A binder for this site on the addiction module toxin RelE from Brevundimonas had to cover exposed hydrophobic side chains on the helices while also satisfying a strand edge and a rim of mixed charges.

Target sequence: MKVRIARAAINDLVEIERHISRDNPAAARRQVAALFDRCHSLAHNPMRYPATPITGLRRRPHRSYLIFYRVTSDVEIIRILHAARDWTHLLATDDD

Starting antibody Fv: VH: EVQLVESGGGLVKPGGSLRLSCAASGFTFSDYDMNWVRQAPGKGLEWVGRIEDKASNFPTDYAAPVKGRFTISRDDSKNTLYLQMNSLKSEDTAVYYCTTMEFLVFSSNGEDYWGQGTLVTVSS VL: QSVLTQPPSVSGAPGQRVTISCTGSSSNIVVIIGVYWYQQLPGTAPKLIIYGNNKRASGVPDRFSASKSGPSASLAITGLQAEDEADYYCQSFYLTRDVTAVFGTGTKVTVL

Folding the sequences together gives this model.
């Protein structure tokens, strides 16, 4: 399957890189690379990760982050958010 | 067969304006991000900017040297990509290509399309 | 700005192996993700030969291969042939709020 990364998810990766890089630039690069690789790997068996309460939206955990995506004819990466955030509320407004 | 055909290149004085067009055929234009890439004579490739597809609501990004001077737009009803170039400088002299060059999309066949290019010369 | 540095030229005899490096130059600004390689024959548009760091585009012979390690990528051409004489560009992305594509400085391959 083809994987597309939405602009909002790209912006999330930029913010994650910037946040970590304040203290540890090498760790920031590793985390962004790992999250990017996790997005790409959803091309294979994307339905294996749990659905969220939001219709059609799935999540894949990686360390302290969650990768939110939809599966249609393609895999679309919607957002990449810290697991501690109130993502259910935030994503409900983004979906509508 | 896929075709991308650029037009609108020519000679223009510094400070002038020019609008390039890229006519697309042979694929579903509205599903593709589109890019402009330029190449100064005898020099390397330089990415100019991108406009994303209809599903993304057409966001744009630009290379630093052209930001604020160049505007990318598209008309999906005409399968046409545009580059509006304002405040042109001699360093903008280049062949300009339109292309479906990928933006962080993992295609299964790794295929993109390029036009033949159109020459823009900025000279007194 | 973002810079991907390549050697200006490499050369080899027919049948030999050449490699082209592609390295991010800014330690804290350039993030090399998703590396692509383009071949440009004289007077033509660029042609995609490698996508996704190491995957050959359709119709590209298996004597072309590529790899990526940290901030560096490499293209190898084995069994060098006369038709391989061209300019080669790596291309990647600089991950900022204005996500930008960046081409390498380009490498001319000469077949001796």
């Amino acid at each position: 399957m083809k994987v597309r990364i939405a602009r909002a998810a790209i912006n999330d990766l930029v913010e994650i890189e910037r946040h970590i890089s304040r203290d540890n630039p090498a760790a920031a690069r590793r985390q962004v690379a790992a999250l990017f690789d996790r997005c790409h790997s959803l091309a294979h068996n994307p339905m294996r990760y749990p659905a969220t309460p939001i219709t059609g939206l799935r999540r894949r955990p990686h360390r302290s982050y969650l990768i939110f995506y939809r599966v249609t004819s393609d895999v679309e990466i919607i957002r990449i958010l810290h697991a501690a955030r109130d993502w259910t509320h935030l994503l409900a407004t983004d979906d509508d | 067969e896929v075709q991308l055909v650029e037009s609108g290149g020519g000679l223009v004085k510094p400070g002038g304006s020019l609008r390039l067009s890229c006519a697309a055929s042979g694929f579903t234009f509205s599903d593709y991000d589109m890019n402009w890439v330029r190449q100064a004579p005898g020099k390397g490739l330089e990415w100019v900017g991108r406009i994303e597809d209809k599903a993304s609501n057409f966001p744009t990004d630009y290379a630093a040297p052209v930001k604020g001077r160049f505007t990318i737009s598209r008309d999906d009803s005409k399968n046409t990509l545009y580059l509006q170039m304002n405040s042109l400088k001699s360093e903008d002299t280049a062949v300009y290509y339109c292309t479906t060059m990928e933006f962080l999309v993992f295609s299964s066949n790794g295929e993109d399309y390029w036009g033949q290019g159109t020459l823009v010369t900025v000279s007194s | 700005q973002s810079v991907l540095t390549q050697p200006p030229s490499v050369s080899g005899a027919p049948g030999q192996r050449v490699t082209i490096s592609c390295t991010g130059s800014s330690s804290n600004i350039v993030v090399i993700i998703g590396v692509y390689w383009y071949q440009q024959l004289p007077g033509t548009a660029p042609k995609l030969i490698i996508y996704g760091n190491n995957k050959r585009a359709s119709g590209v012979p298996d004597r072309f291969s590529a790899s990526k390690s940290g901030p560096s990528a490499s293209l190898a051409i084995t069994g060098l042939q006369a038709e391989d004489e061209a300019d080669y560009y790596c291309q990647s992305f600089y991950l900022t709020r204005d996500v930008t594509a960046v081409f390498g400085t380009g490498t001319k391959v000469t077949v001796l």

Nothing was measured in the lab; structures and outcomes were all computed. Numbering is sequential along each chain, rather than by an antibody scheme. Binder residues are marked VH or VL, and unmarked ones belong to the target.

Initially, acidic VH residues paired with Arg4 and Arg7, CDR-H3 hydrogen-bonded to the Val3 backbone, and nonpolar side chains from both chains covered Ile10, Leu13, Val14 and Phe36. This design was the first template, meaning the best so far, against which a variant was compared.

VL Ile33Thr, Gly34Asp, Thr96Ser and Arg97Tyr together came out far worse than the template in prediction. No reliable pose emerged. In the template, VL Ile33 had rested on Phe36 and VL Arg97 had paired with Glu15. Adding polarity beside Phe36 and removing that charge were plausible costs, but could not be separated.

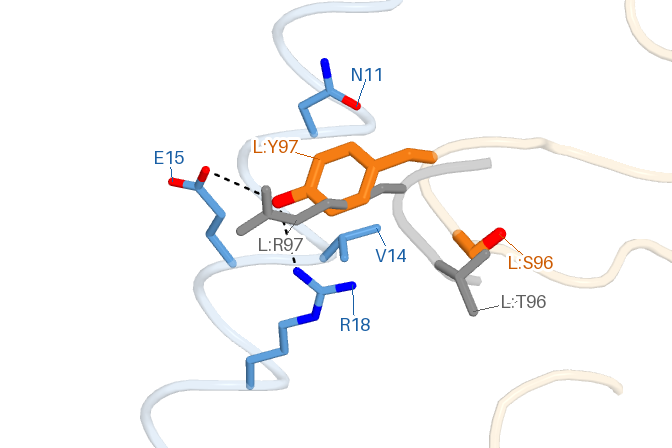
VL Arg97Tyr and Thr96Ser near Asn11, Val14, Glu15 and Arg18, with old side chains gray, new ones orange and target residues blue. Throughout, dashed lines are the polar contacts of just the one model drawn; the discussion ignores those that don't recur across predictions.

The predicted effect of VH Phe103Ala with VL Asn28Leu, Leu95Ile and Thr96Gln was weaker binding. Again the placement was uncertain. Only VL Leu95 had made substantial contact, with Leu13 and Val14, so moving its branch nearer the backbone may have spoiled the fit.

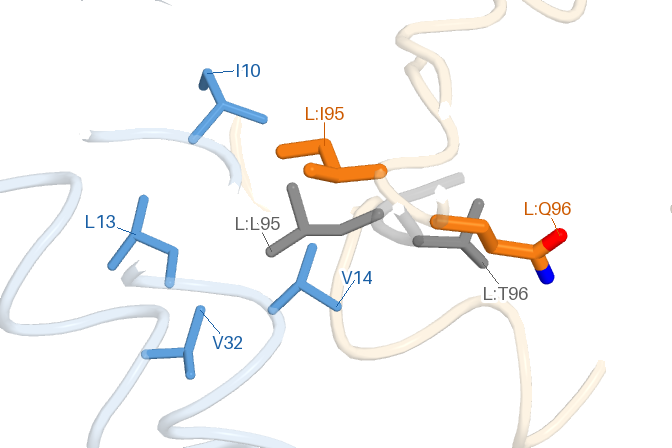
VL Leu95Ile and Thr96Gln beside Ile10, Leu13, Val14 and Val32.

The VH Phe106Tyr variant's predicted binding paralleled the template's. The ring stayed against His40 but lost Phe36, while the backbone bond to Val3, which needs no particular side chain, survived. The hydroxyl brought no evident benefit, and the template stood.

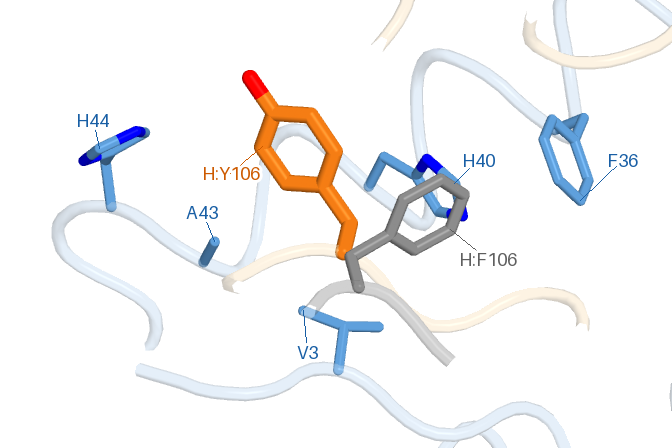
VH Phe106Tyr with Val3, Phe36, His40, Ala43 and His44.

Given VH Ala55Arg, the binder was expected to bind better. Alanine had made no lasting contact, whereas arginine reached Asp74 for a salt bridge and lay against Arg4. The nearby acid probably offset the repulsion between the arginines. Although VL Arg97 lost its Glu15 pairing, this variant became the template.

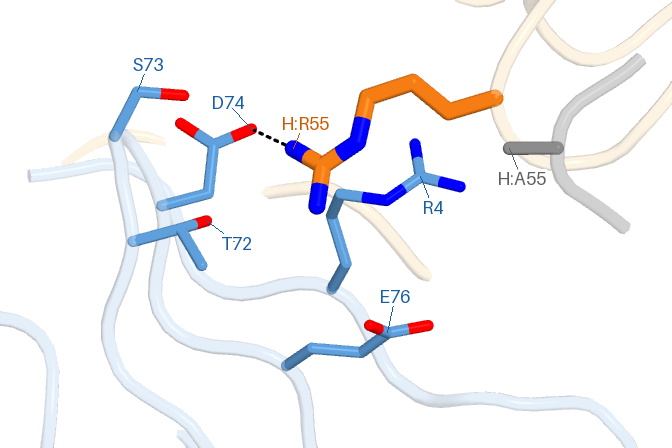
VH Ala55Arg near Arg4, Ser73, Asp74 and Glu76.

VH Arg55Ala with VL Asn28Lys, Gly34Asn and Arg97Leu was computed to be far worse, and gave no trustworthy pose. It removed the Asp74 partner and replaced VL Arg97, whose backbone had bonded to Arg7. Since the starting design had docked with VH Ala55, the VL mutations probably contributed.

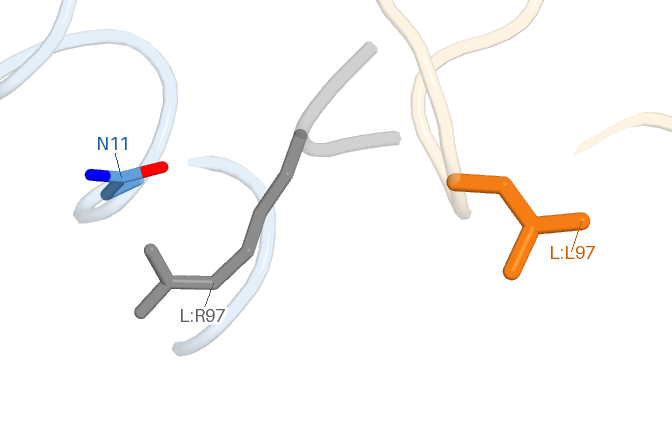
VL Arg97Leu near Asn11, with the variant laid onto the earlier design's pose.

The predicted effect of VH Val105Thr and Ser108Pro with VL Ile33Leu and Gly34His was stronger binding. Where glycine had only grazed Phe36, VL His34 lay against Phe36 and His40 and hydrogen-bonded to Asp37. A polar ring suits such a border between aromatic and acidic surface. VH Pro108 settled on Met1 and Ala43, which serine had merely brushed. VH Thr105 kept Lys2 but left Arg4, and VL Leu33 kept Phe36 but left Ala33. VH Asp33 and Glu52 also gained salt bridges to Arg4. The whole set was carried forward, with no single mutation proven responsible.

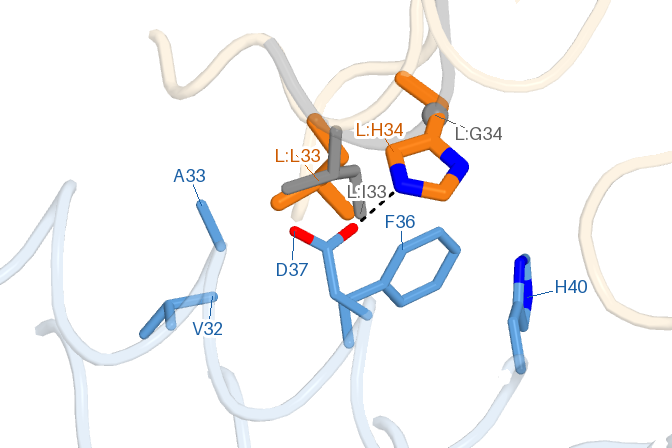
VL Ile33Leu and Gly34His facing Val32, Ala33, Phe36, Asp37 and His40.

The VL Val30Trp variant matched the template in modelled binding and was not kept. Valine had no regular partner, and even tryptophan only skimmed Arg29. VL Ile29 gained contact with Arg29, but other contacts slipped, including VL Leu95 on Val14.

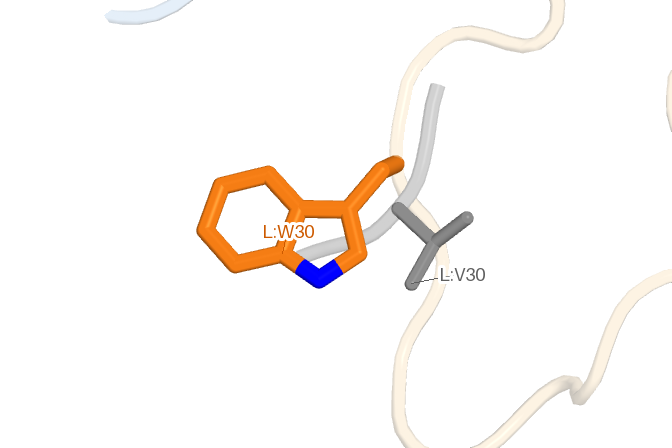
VL Val30Trp, with no target residue close enough to draw.

With VH Leu104Val and VL Ile29Ser, Ala57Pro and Val99Ile, the binder was predicted to bind better. VH Val104 kept Ile10, exchanged a backbone bond with Ile5 for packing against it, and bonded to His40 through its own backbone. VL Ile99 pressed on Arg7 and Ile10, which valine had hardly reached. Trimming one side chain and extending another may have improved the fit around Ile10, while VL positions 29 and 57 stayed out of contact. VH Asp31 gained a backbone bond to Lys2, and VH Asp33 and Glu52 released Arg4. This became the template.

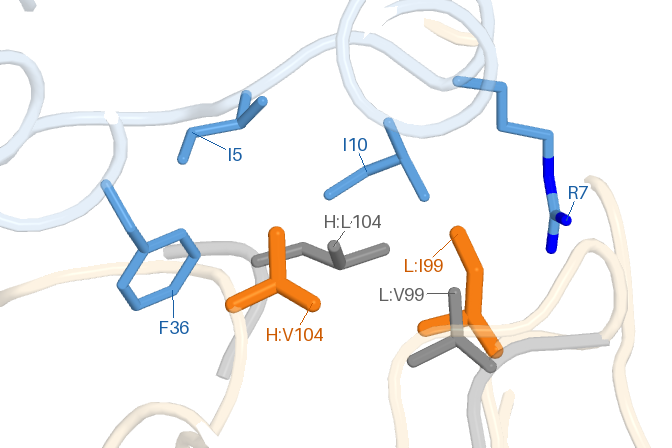
VH Leu104Val and VL Val99Ile around Ile5, Arg7, Ile10 and Phe36.

VH Arg55Ala and Thr105Val with VL His34Gly and Leu95Ile fell far below the template in prediction. The Asp74 salt bridge vanished, as did everything VL His34 had contributed at Phe36, Asp37 and His40. VL Ile95 held Val14 but traded Leu13 and Val32 for Glu17, a poorer partner for a hydrocarbon. VH Val105 regained Arg4, evidently too little to compensate.

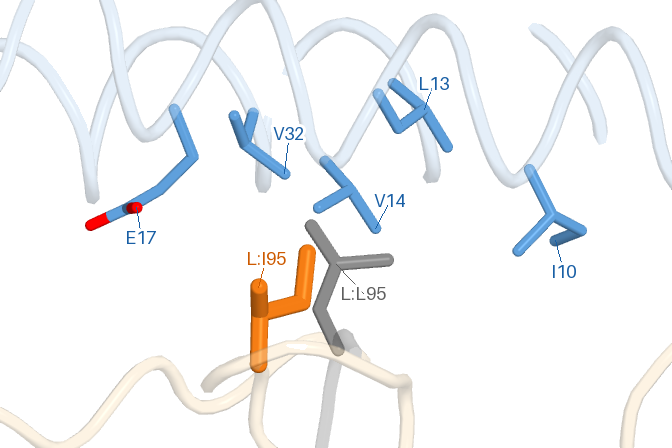
VL Leu95Ile among Ile10, Leu13, Val14, Glu17 and Val32.

VL Val30Gly was predicted to make binding neither stronger nor weaker. Neither residue held the target. Together with the tryptophan result, this suggested that size mattered little here, and valine stayed.

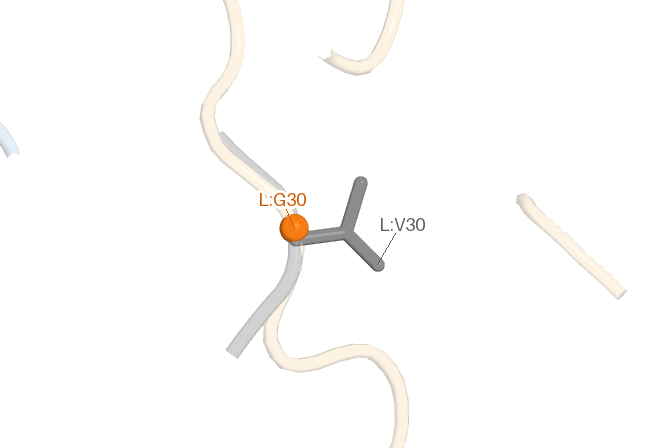
VL Val30Gly, with no target residue within drawing range.

The variant carrying VH Glu102Ser and Phe103Ile with VL Thr96Leu and Ile99Val underperformed the template in predicted binding. The first three positions had been marginal contacts, but shortening VL Ile99 loosened its hold on Arg7 and Ile10. VH Val104 also left Ile5 and VL Leu95 left Val14, suggesting a broader loosening of the hydrophobic center.

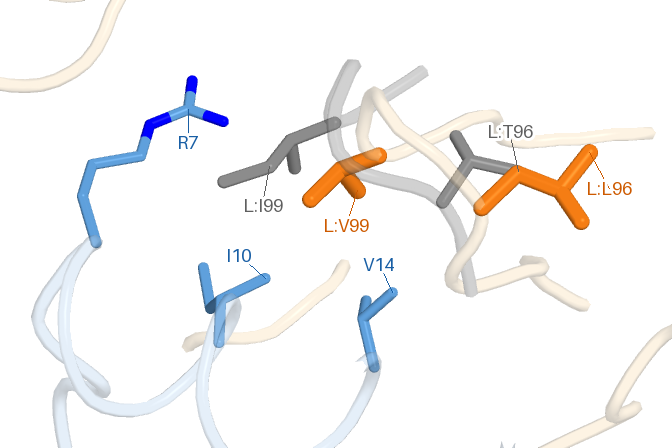
VL Ile99Val and Thr96Leu near Arg7, Ile10 and Val14.

Given VH Asp53Tyr and Pro108Tyr with VL Arg97Gln and Ile99Leu, the binder was expected to bind far worse. VH Tyr53 could lean on Arg4 but could not replace the salt bridge, and VH Tyr108 abandoned Met1 and Ala43. VL Gln97 gave up Glu15 for a backbone bond to Arg7, while VL Leu99 retained only Ile10. New CDR-H3 contacts with Ile5 and Phe36 apparently could not cover these losses.

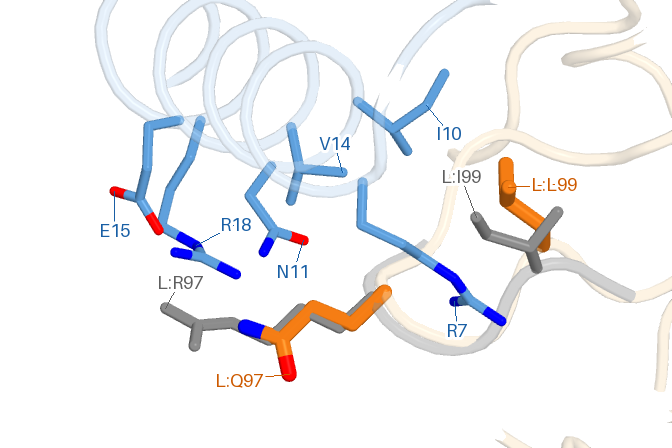
VL Arg97Gln and Ile99Leu beside Arg7, Ile10, Val14 and Glu15.

VH Phe103Leu with VL Leu33Ile, His34Arg and Arg97Ser was computed to be about equivalent, leaving the template unchanged. VL Ile33 covered Val32, Ala33 and Phe36 just as leucine did in this template. VL Arg34 preserved the Phe36 and His40 contacts and formed a salt bridge with Asp37. VH position 103 lost only a faint touch on Phe36. VL Ser97 dropped Glu15, so that pairing was either dispensable or offset by gains elsewhere.

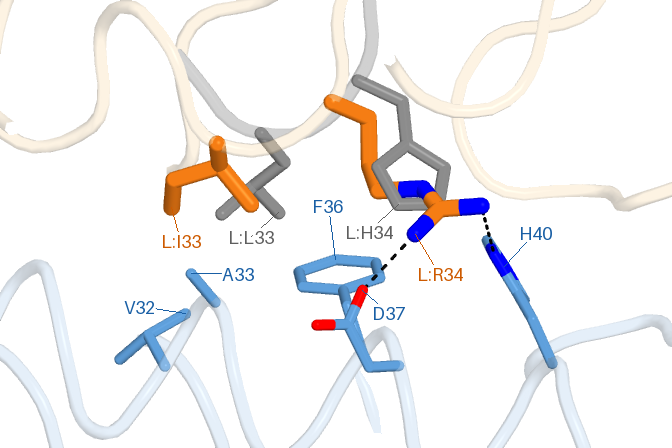
VL His34Arg and Leu33Ile against Val32, Ala33, Phe36, Asp37 and His40.

The computed effect of VH Val104Gly and Ser107Val with VL Phe93Tyr and Ile99Phe was weaker binding. Glycine restored the backbone bond with Ile5 but had no side chain to cover Ile5 or Ile10. VL Tyr93 left Phe36, and VL Phe99 kept Ile10 without Arg7. Lost packing seemingly outweighed VH Val107 reaching Lys2 and the renewed salt bridges to Arg4.

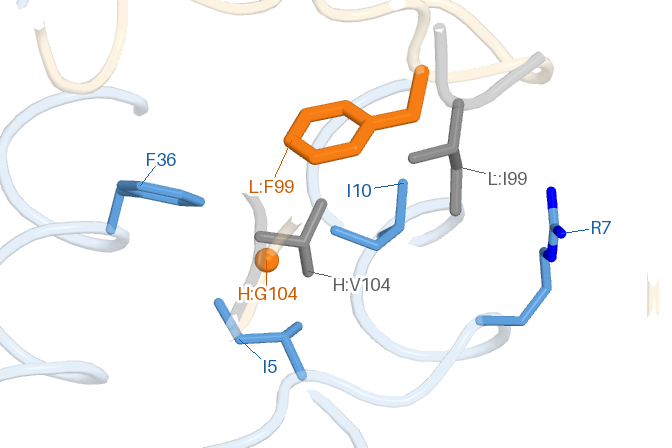
VH Val104Gly and VL Ile99Phe near Ile5, Arg7, Ile10 and Phe36.

The variant with VH Ser56Gln and Ser107Trp plus VL Leu95Ile and Arg97Phe trailed far behind the template in modelled binding. VH Gln56 swapped a hydrogen bond with Arg4 for bonds to Glu76 and the Arg7 backbone, and VH Trp107 lay on Lys2. However, VL Ile95 lost Leu13, VL Phe97 exchanged the Glu15 salt bridge for packing on Arg18, and VH Val104 lost its Ile5 packing and His40 bond. With gains and losses mixed, the contacts did not fully explain so large a drop.

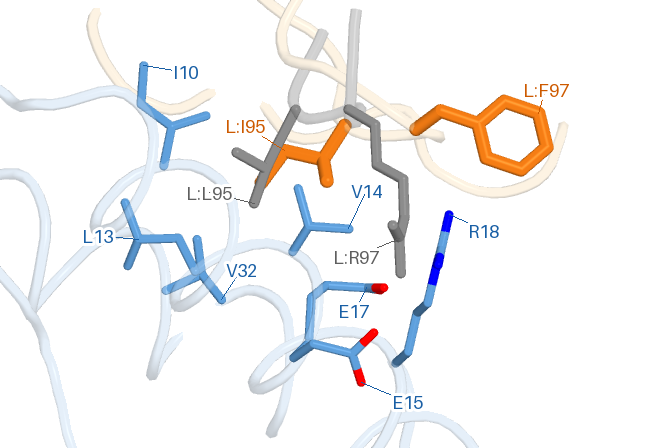
VL Leu95Ile and Arg97Phe near Leu13, Val14, Glu15, Arg18 and Val32.

The best design overall therefore carried VH Ala55Arg, Leu104Val, Val105Thr and Ser108Pro with VL Ile29Ser, Ile33Leu, Gly34His, Ala57Pro and Val99Ile. It had a confidently modelled interface and was predicted to bind far better than the start.

Final sequence: VH: EVQLVESGGGLVKPGGSLRLSCAASGFTFSDYDMNWVRQAPGKGLEWVGRIEDKRSNFPTDYAAPVKGRFTISRDDSKNTLYLQMNSLKSEDTAVYYCTTMEFVTFSPNGEDYWGQGTLVTVSS VL: QSVLTQPPSVSGAPGQRVTISCTGSSSNSVVILHVYWYQQLPGTAPKLIIYGNNKRPSGVPDRFSASKSGPSASLAITGLQAEDEADYYCQSFYLTRDITAVFGTGTKVTVL

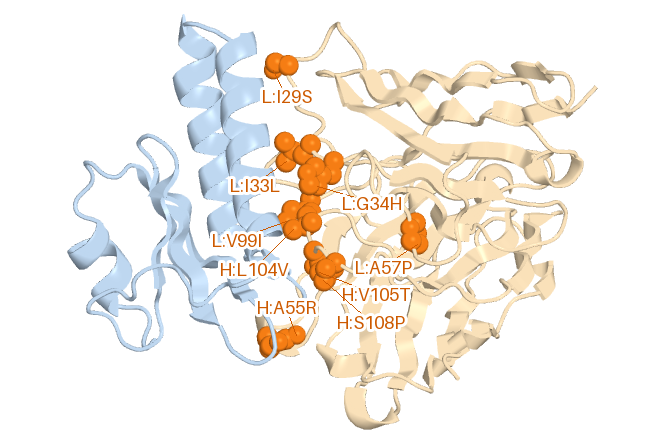
The whole final complex, with the target pale blue, the binder pale orange and side chains that differ from the start as orange spheres.

For this target, the predictions favored closely fitted aliphatic side chains in the center: valine at VH 104 and isoleucine at VL 99 around Ile10, leucine at VL 95 over Leu13 and Val14, and leucine or isoleucine at VL 33 on Phe36. Beside Asp37 and His40, they favored histidine or arginine at VL 34, both able to pack and donate hydrogen bonds. The best design also kept an aromatic VH 106 with its backbone on Val3, and proline at VH 108 against Met1 and Ala43.

At the rim, they favored acids at VH 52, 53 and 61 facing Arg4 and Arg7, plus arginine at VH 55 reaching Asp74, the only gain traced to a single mutation. Varying VL 30 offered nothing. The changes to avoid, though seen only in combinations, were isoleucine at VL 95, glycine at VH 104, replacing VL Ile99, removing the charge from VH 53 or 55, and putting hydrophobic or aromatic residues at VL 97.